User: What surface does my 81-residue minibinder cover on its target, a phage tail assembly protein from Arcobacteraceae?

Target: MSNTVKLKAKLDDVIIELEGELKVGGKPVSKIIMRQPLIKDIKLVNHIEDEIENNATLIANLTGHTVEEIESLPTHIFEALIEGLQSFQSSKEVMS

Starting binder: LYELMVRILETLIYLLERASTRRMERLIIRFGRAMMRIARRIMRAREAGETEETERLEDQMLVLIQFIKTNAYVIRRELQQ

Predicted structure:
């Protein structure tokens, strides 16, 4: 399983477990679950120029949160979600 | 799609001019090469009248563009050190 020869899309959700009692939308949240994007998810946000807004909107759609909720997260949590987006798409598969 | 590609290329040029490491430079150049490869394949499929292949390639370009936007966020953050 540790061989890196294959190009595969990840099928598992990305799960970000939160320490402490972070509130999202006024509710305490212990984890954020982000599903793999479908092409239709990308098409819904492809017109957004600003990279922060584009990524936050995509993340919002994939997690079931609002854009405002995602943009209000502590930076390190937002960046963990960004890393999750990167993990869904192998750079070799996307750039081939 | 064309307008999106132009805007992404402008972003890649902007980031390339400011890249602080050879690793960033290589990544940005790879993004540009990948976009051009897919763009040429789209043009060939359109000229051949291959409607389904054209749509598949255009979807592939949108996926690449989103990947670039995600990585552009990371690159900009690294440049802010």
């Amino acid at each position: 399983m540790s061989n890196t020869v294959k190009l595969k899309a990840k099928l598992d959700d990305v799960i970000i477990e939160l320490e402490g009692e972070l509130k999202v939308g006024g509710k305490p949240v212990s984890k954020i679950i982000m599903r793999q994007p479908l092409i239709k998810d990308i098409k819904l946000v492809n017109h957004i120029e600003d990279e922060i807004e584009n990524n936050a909107t995509l993340i919002a759609n994939l997690t079931g949160h609002t854009v405002e909720e995602i943009e209000s997260l502590p930076t390190h949590i937002f960046e963990a979600l960004i890393e999750g987006l990167q993990s869904f798409q192998s750079s070799k598969e996307v750039m081939s | 799609l064309y307008e999106l590609m132009v805007r992404i290329l402008e972003t890649l040029i902007y980031l390339l001019e400011r890249a602080s490491t050879r690793r960033m430079e290589r990544l940005i150049i790879r993004f540009g090469r990948a976009m051009m490869r897919i763009a040429r394949r789209i043009m060939r499929a359109r000229e051949a009248g291959e409607t389904e292949e054209t749509e598949r390639l255009e979807d592939q370009m949108l996926v690449l563009i989103q990947f670039i936007k995600t990585n552009a966020y990371v690159i900009r953050r690294e440049l802010q050190q």

Expert: It covers a mostly helical surface that mixes hydrophobic patches with amide and charged side chains and extends to the target's C-terminal tail. The binder's third helix makes most of the contacts. All structures here are modelled, and every verdict on binding is a prediction drawn from them, not a measurement.

User: In that third helix, Arg76 forms a salt bridge with the target's Glu51. Would a candidate with threonine in place of Arg76 improve on the start?

Expert: No, a large setback is predicted. Thr76 makes no lasting target contact, and the binder's Lys69 also loses its packing against Glu51. Threonine, short and uncharged, probably cannot reach or complement that carboxylate. The starting design remains the baseline, meaning the best so far.

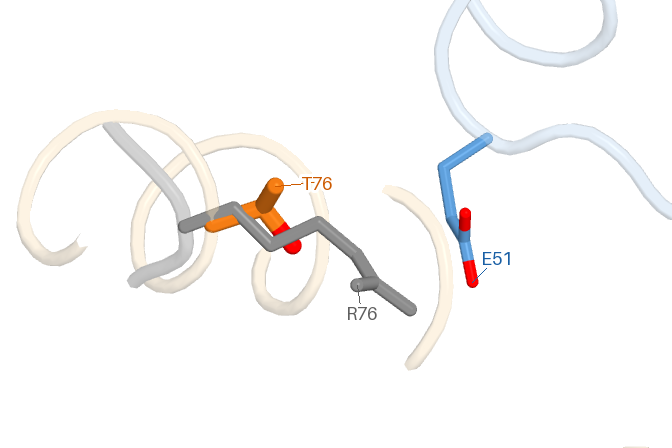
Threonine in place of Arg76 near target Glu51, with the old side chain gray, the new one orange and target residues blue. Only one of the repeated predictions is pictured each time, with dashes for its possible hydrogen bonds; the text goes by what most predictions agree on, which may be fewer bonds.

User: The binder's Asn71 hydrogen-bonds to the target's Gln86. What would you anticipate from methionine in place of Asn71?

Expert: A steep decline in predicted binding. Met71 rests against Gln86 without the hydrogen bond, and binder Phe67 loses contact with target Val94. Packing alone seems a poor substitute for this polar pairing.

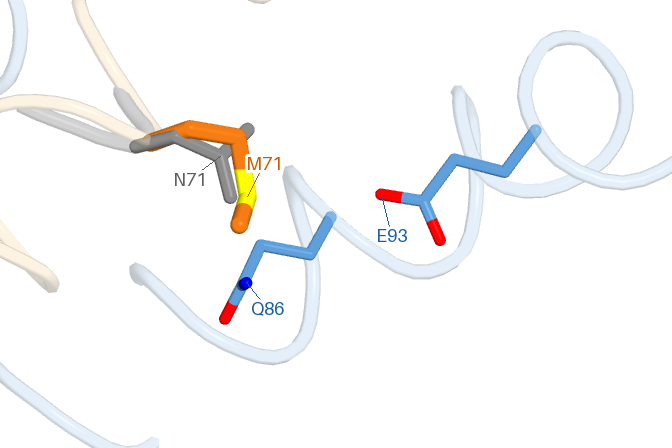
Methionine in place of Asn71, with target Gln86 and Glu93.

User: Gln60, also in the binder's third helix, only grazes the target's Ser96. I claim leucine in place of Gln60 makes a better binder. Do you agree?

Expert: Agreed, it is predicted to bind better, and it becomes the baseline. Leu60 packs against the target's Glu93 and Val94. In the binder's second helix, Arg41 gains a salt bridge to Glu93, and Arg37 shifts its hydrogen bond from the backbone of target Met95 to that of Ser96, though binder Phe67 leaves target Ser91. The added hydrophobic surface may help seat the tail.

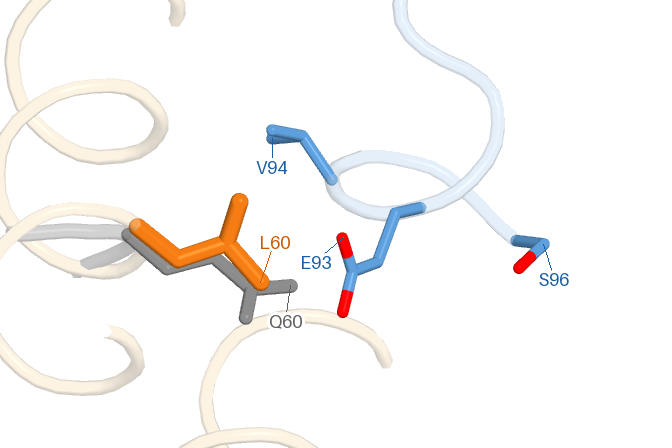
Leucine in place of Gln60, with target Glu93, Val94 and Ser96.

User: Midway along the third helix, Gln66 touches the target's Ile42 and Leu58 and hydrogen-bonds to its Asn54. What happens to affinity with methionine in place of Gln66?

Expert: Predicted affinity falls. Met66 contacts all three, plus target Asn55, but the hydrogen bond goes, and binder Ala72 and Arg76 stop packing against target Glu51. This partly polar site appears to value glutamine's amide.

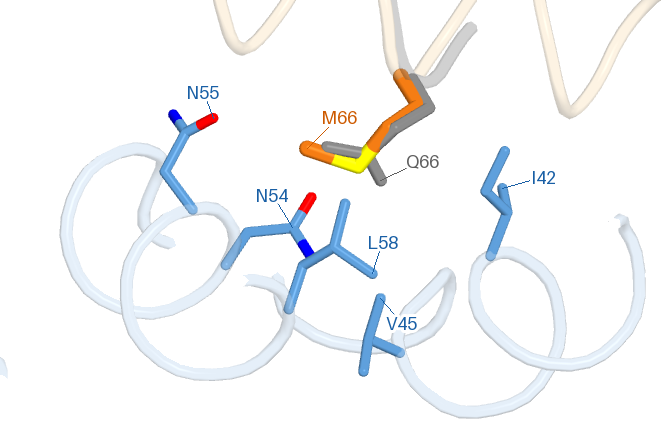
Methionine in place of Gln66, with target Ile42, Asn54, Asn55 and Leu58.

User: Its neighbour Phe67 lies against the target's Gln89, Val94 and Met95. Would switching to tyrosine in place of Phe67 improve the binder?

Expert: Yes, an improvement is predicted, and this mutation joins Leu60 in the baseline. Tyr67 keeps those contacts and adds a hydrogen bond to the backbone of target Ser91. The hydroxyl likely supplies an extra anchor while the ring preserves the packing.

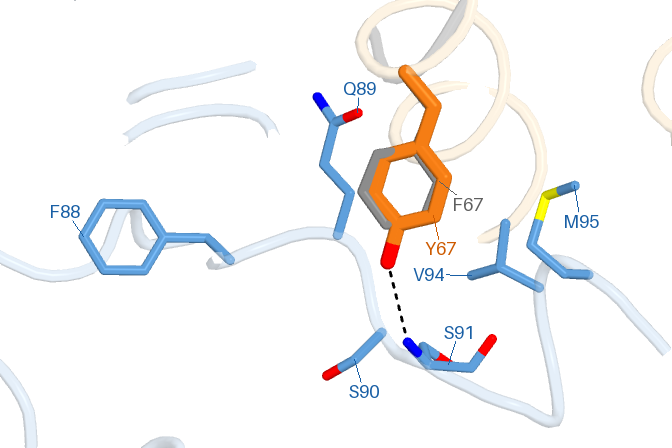
Tyrosine in place of Phe67, with target Gln89, Ser91, Val94 and Met95.

User: Given that packing and hydrogen bond, what would you expect from aspartate in place of Tyr67?

Expert: A sharp decline in predicted binding. This candidate cannot be placed reliably on the target, so its contacts are unknown. Plausibly, losing the ring and putting a negative charge beside hydrophobic residues are both costly.

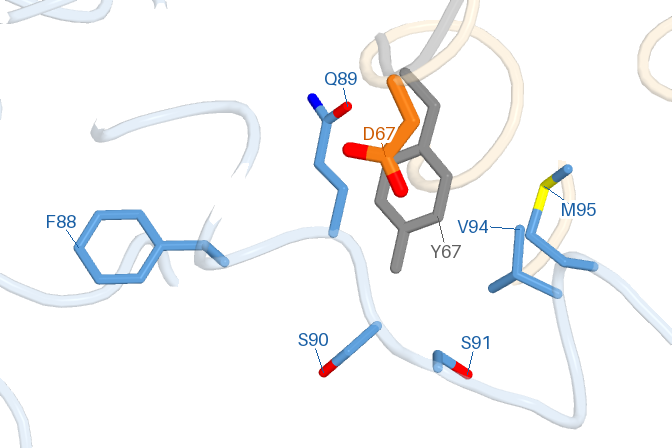
Aspartate in place of Tyr67, overlaid on the earlier design's pose, with target Gln89, Ser91, Val94 and Met95.

User: In this baseline, Gln66 hydrogen-bonds to the target's Asn54 and Asn55 while touching its Ile42 and Leu58. Tryptophan in place of Gln66 binds better: agree or disagree?

Expert: Disagree; it is predicted to bind worse. Trp66 keeps Ile42 and Leu58 and reaches the target's Pro37, Leu85 and Gln89, but bonds to neither asparagine. Binder Lys69 also loses its backbone bond to Asn55. As with methionine, broader packing apparently fails to repay the lost polar contacts.

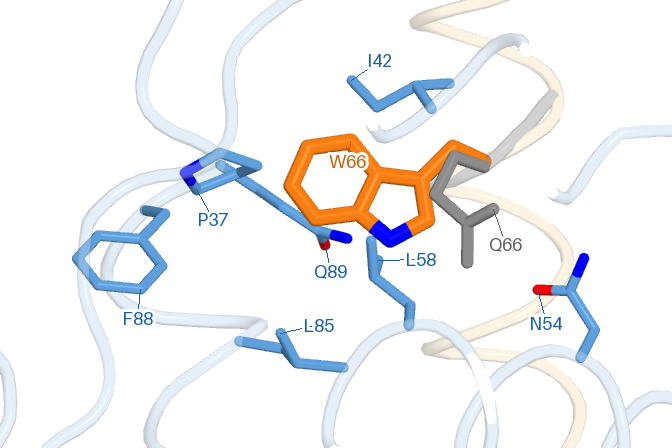
Tryptophan in place of Gln66, with target Pro37, Ile42, Asn54, Leu58, Leu85 and Gln89.

User: The binder's Leu64 sits against Val94 in the target's tail. How does affinity respond to lysine in place of Leu64?

Expert: Computed affinity drops sharply. Lys64 finds no stable partner, and the binder's Arg30 and Phe31 lose target Met95, while its Arg37 stops packing against target Ser96. A charge in this hydrophobic patch probably unsettles the tail.

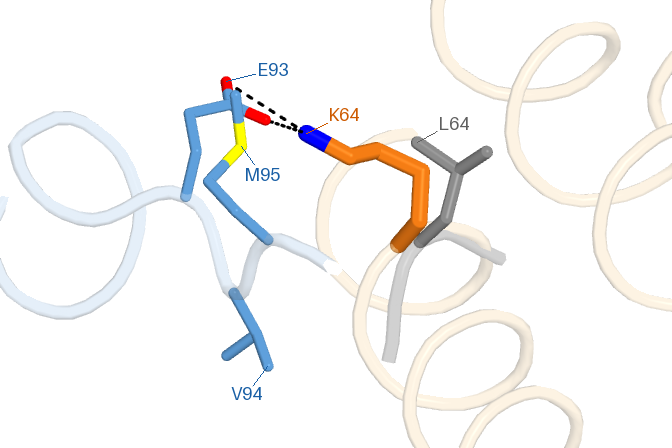
Lysine in place of Leu64, with target Glu93, Val94 and Met95.

User: Earlier in the third helix, Asp59 touches the target's Ile39 and forms a salt bridge with its Lys43. Would glutamine in place of Asp59 be an upgrade?

Expert: No, it is predicted to be a lateral move, so the baseline keeps aspartate. Gln59 retains the Ile39 contact without the salt bridge, suggesting that this particular charge pair contributes little.

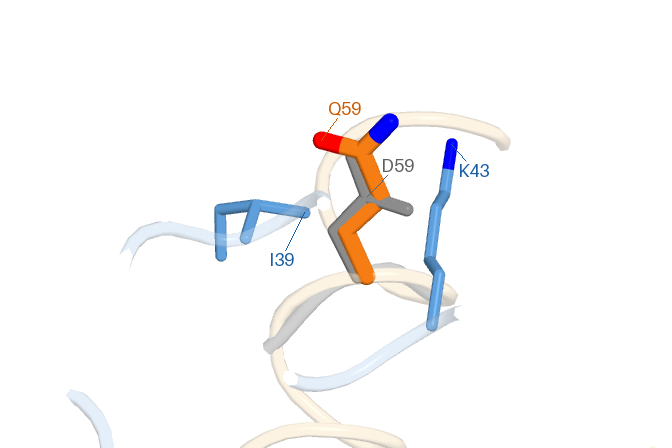
Glutamine in place of Asp59, with target Ile39 and Lys43.

User: Binder Lys69 hydrogen-bonds to the backbone of target loop residues Asn46 and Ile48. It also touches target Glu51 and Asn54, and its own backbone bonds to Asn55. What do you anticipate from tyrosine in place of Lys69?

Expert: A decline in modelled binding. Tyr69 keeps these contacts except the bond to Asn46, while binder Gln66 loses its bond to Asn55. Lysine's flexible chain and ammonium tip may be better at bridging two backbone carbonyls.

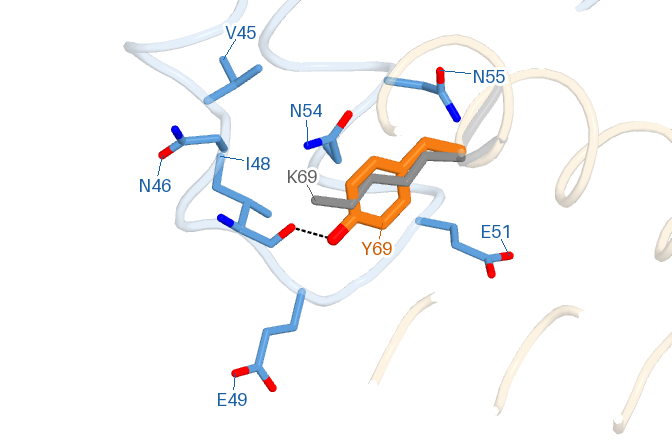
Tyrosine in place of Lys69, with target Asn46, Ile48, Glu51, Asn54 and Asn55.

User: In the binder's second helix, Arg37 lies against target Ser96 and hydrogen-bonds to its backbone. Suppose I say lysine in place of Arg37 beats the baseline?

Expert: I would disagree; predicted binding is about equal, and arginine stays. Lys37 makes the same contacts, so either long, positively charged donor seems able to hold the end of the target chain.

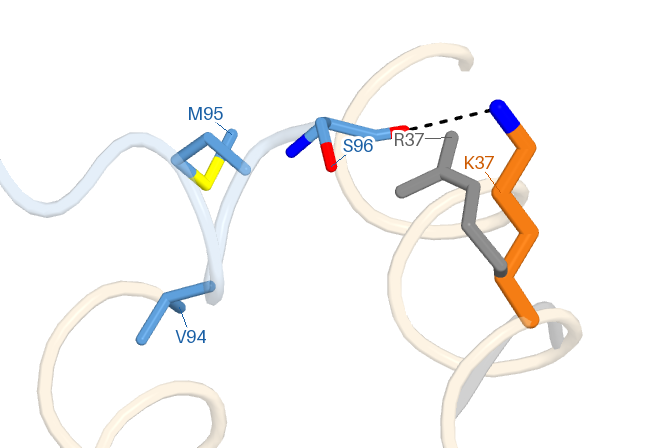
Lysine in place of Arg37, with target Val94, Met95 and Ser96.

User: Back to binder Tyr67, which contacts target Gln89, Val94, Met95 and the Ser91 backbone. What does asparagine in place of Tyr67 do to affinity?

Expert: Affinity is expected to fall. Asn67 touches and hydrogen-bonds to Gln89 but gives up the other three. Together with the aspartate result, this suggests that a small polar group cannot replace the aromatic ring.

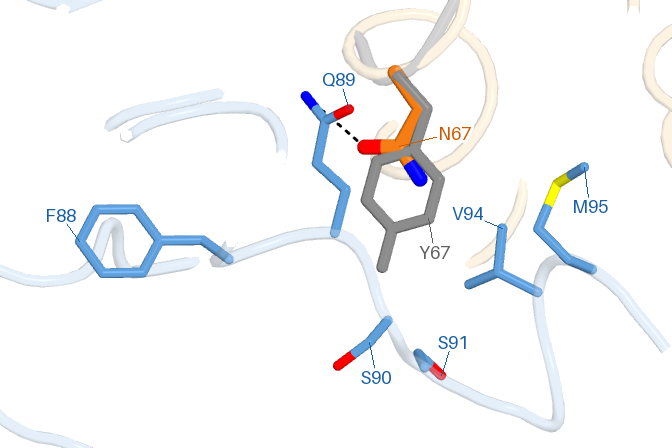
Asparagine in place of Tyr67, with target Gln89, Ser91, Val94 and Met95.

User: The binder's Arg41 has that salt bridge to target Glu93. Would trading the baseline for isoleucine in place of Arg41 help?

Expert: No, the prediction is a major setback. Ile41 has no persistent target contact, and binder Arg30, Phe31 and Arg37 lose their packing against the tail. The salt bridge may keep the tail alongside the second helix.

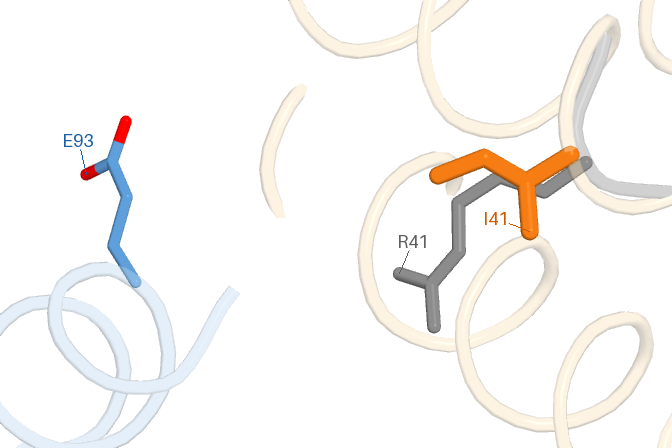
Isoleucine in place of Arg41, with target Glu93.

User: In the binder's third helix, Thr70 hydrogen-bonds to target Asn55 and Gln89 and touches target Leu85. What would you expect from isoleucine in place of Thr70?

Expert: Weaker predicted binding. Ile70 keeps only Leu85, and binder Gln66 loses its bond to Asn55, although binder Arg37 and Tyr67 gain hydrogen bonds. Threonine and isoleucine are both beta-branched, so the missing hydroxyl is the likely cause.

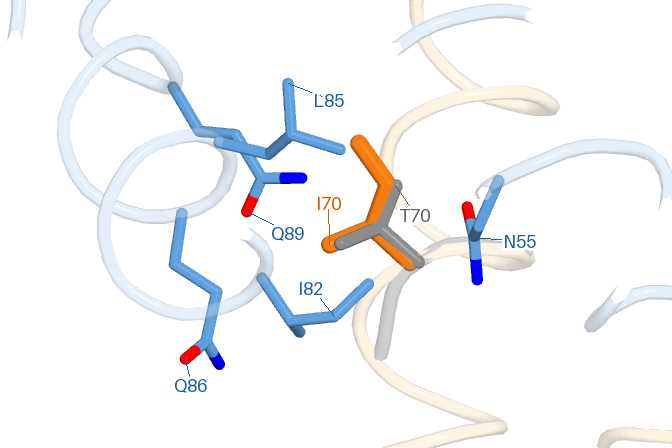
Isoleucine in place of Thr70, with target Asn55, Leu85 and Gln89.

User: Consider binder Arg37 again, with its hold on target Ser96. My claim is that leucine in place of Arg37 binds better. Agree?

Expert: Disagree; it is predicted to bind far worse. Leu37 makes no sustained target contact, and binder Arg41 and Arg56 both lose salt bridges to target Glu93. Unlike lysine, leucine has no side-chain donor or charge, which probably lets the tail slip.

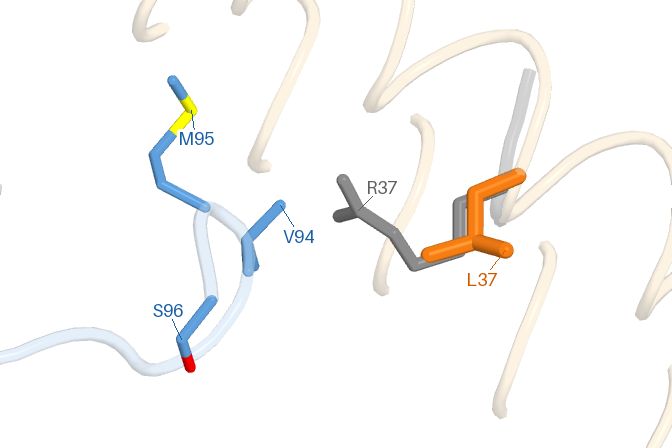
Leucine in place of Arg37, with target Val94, Met95 and Ser96.

User: At that same contact with target Ser96, what happens to affinity with proline in place of Arg37?

Expert: Modelled affinity falls steeply. Pro37 fails to engage the target, and the same salt bridges disappear. Proline may also distort the helix, but the leucine result suggests that losing the long, charged donor is explanation enough.

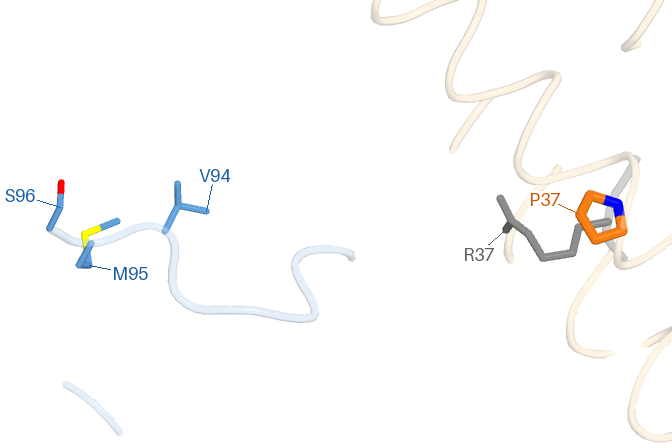
Proline in place of Arg37, with target Val94, Met95 and Ser96.

User: Binder Gln66 still bonds to target Asn54 and Asn55, beside Ile42 and Leu58. Would moving to glutamate in place of Gln66 improve things?

Expert: No, a severe setback is predicted. No dependable bound arrangement emerges, so contacts cannot explain it. Glutamate has nearly glutamine's shape, which points to the cost of burying a charge or losing the amide's donor group.

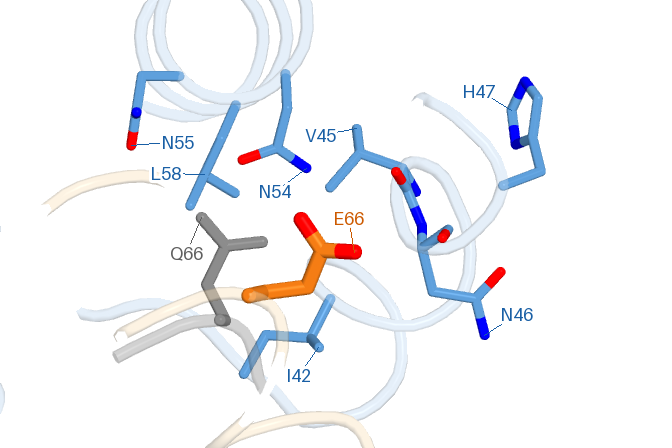
Glutamate in place of Gln66, overlaid on the earlier design's pose, with target Ile42, Asn54, Asn55 and Leu58.

User: In the binder's first helix, Arg7 rests against target Glu49 and forms a salt bridge with it. What do you anticipate from phenylalanine in place of Arg7?

Expert: Essentially no change in predicted binding, so the baseline stands. Phe7 still touches Glu49 without the salt bridge. Charge pairing at this loop may add little, or the ring's packing may compensate.

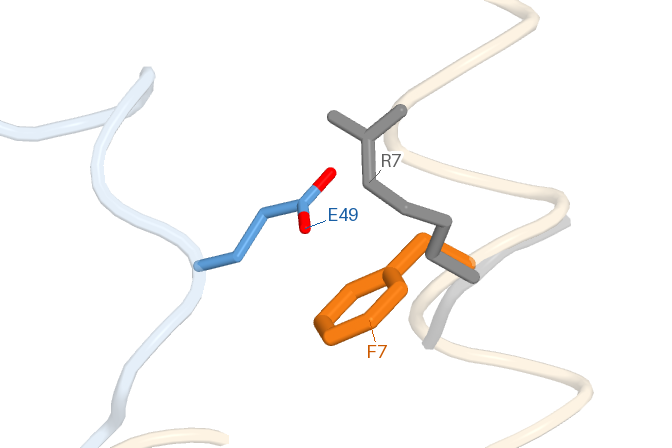
Phenylalanine in place of Arg7, with target Glu49.

User: Which design comes out best overall?

Expert: The one with leucine in place of Gln60 and tyrosine in place of Phe67. It is predicted to bind far better than the start, and its interface is modelled with confidence.

Final binder: LYELMVRILETLIYLLERASTRRMERLIIRFGRAMMRIARRIMRAREAGETEETERLEDLMLVLIQYIKTNAYVIRRELQQ

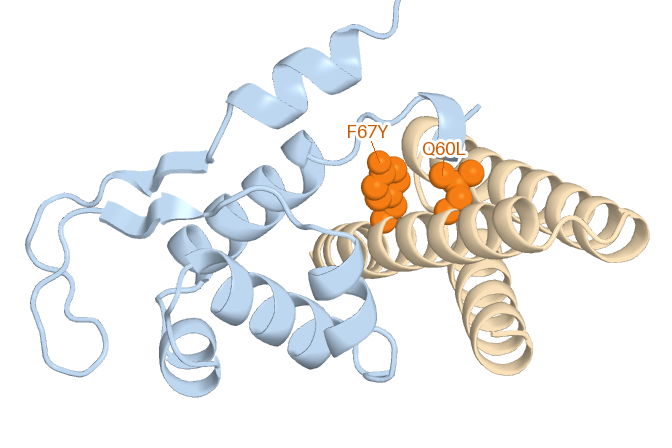
The whole final complex, with the target pale blue, the binder pale orange and the changed side chains, Leu60 and Tyr67, as orange spheres.

User: So what does this target want from a binder?

Expert: The predictions favor a polar centre on the binder's third helix combined with a grip on the target's tail. At the centre, they favor Gln66, a neutral amide, and Thr70, a small hydroxyl-bearing residue, to meet the target's asparagines. Binder Lys69 should reach the target's loop backbone, Asn71 should hydrogen-bond to target Gln86, and Arg76 should pair with target Glu51.

For the tail, they favor leucines at binder positions 60 and 64 against target Val94, and an aromatic ring at 67, preferably tyrosine for its bond to target Ser91. The second helix should offer arginine or lysine at 37 for target Ser96, and arginine at 41 for target Glu93. The salt bridges from binder positions 7 and 59 look more dispensable, though each was probed with only one mutation.

The predictions argue against trading central hydrogen bonds for hydrophobic bulk, introducing lysine at 64 or an acid at 66 or 67, shrinking the side chain at 67, and removing the long, positive side chains at 37, 41 or 76.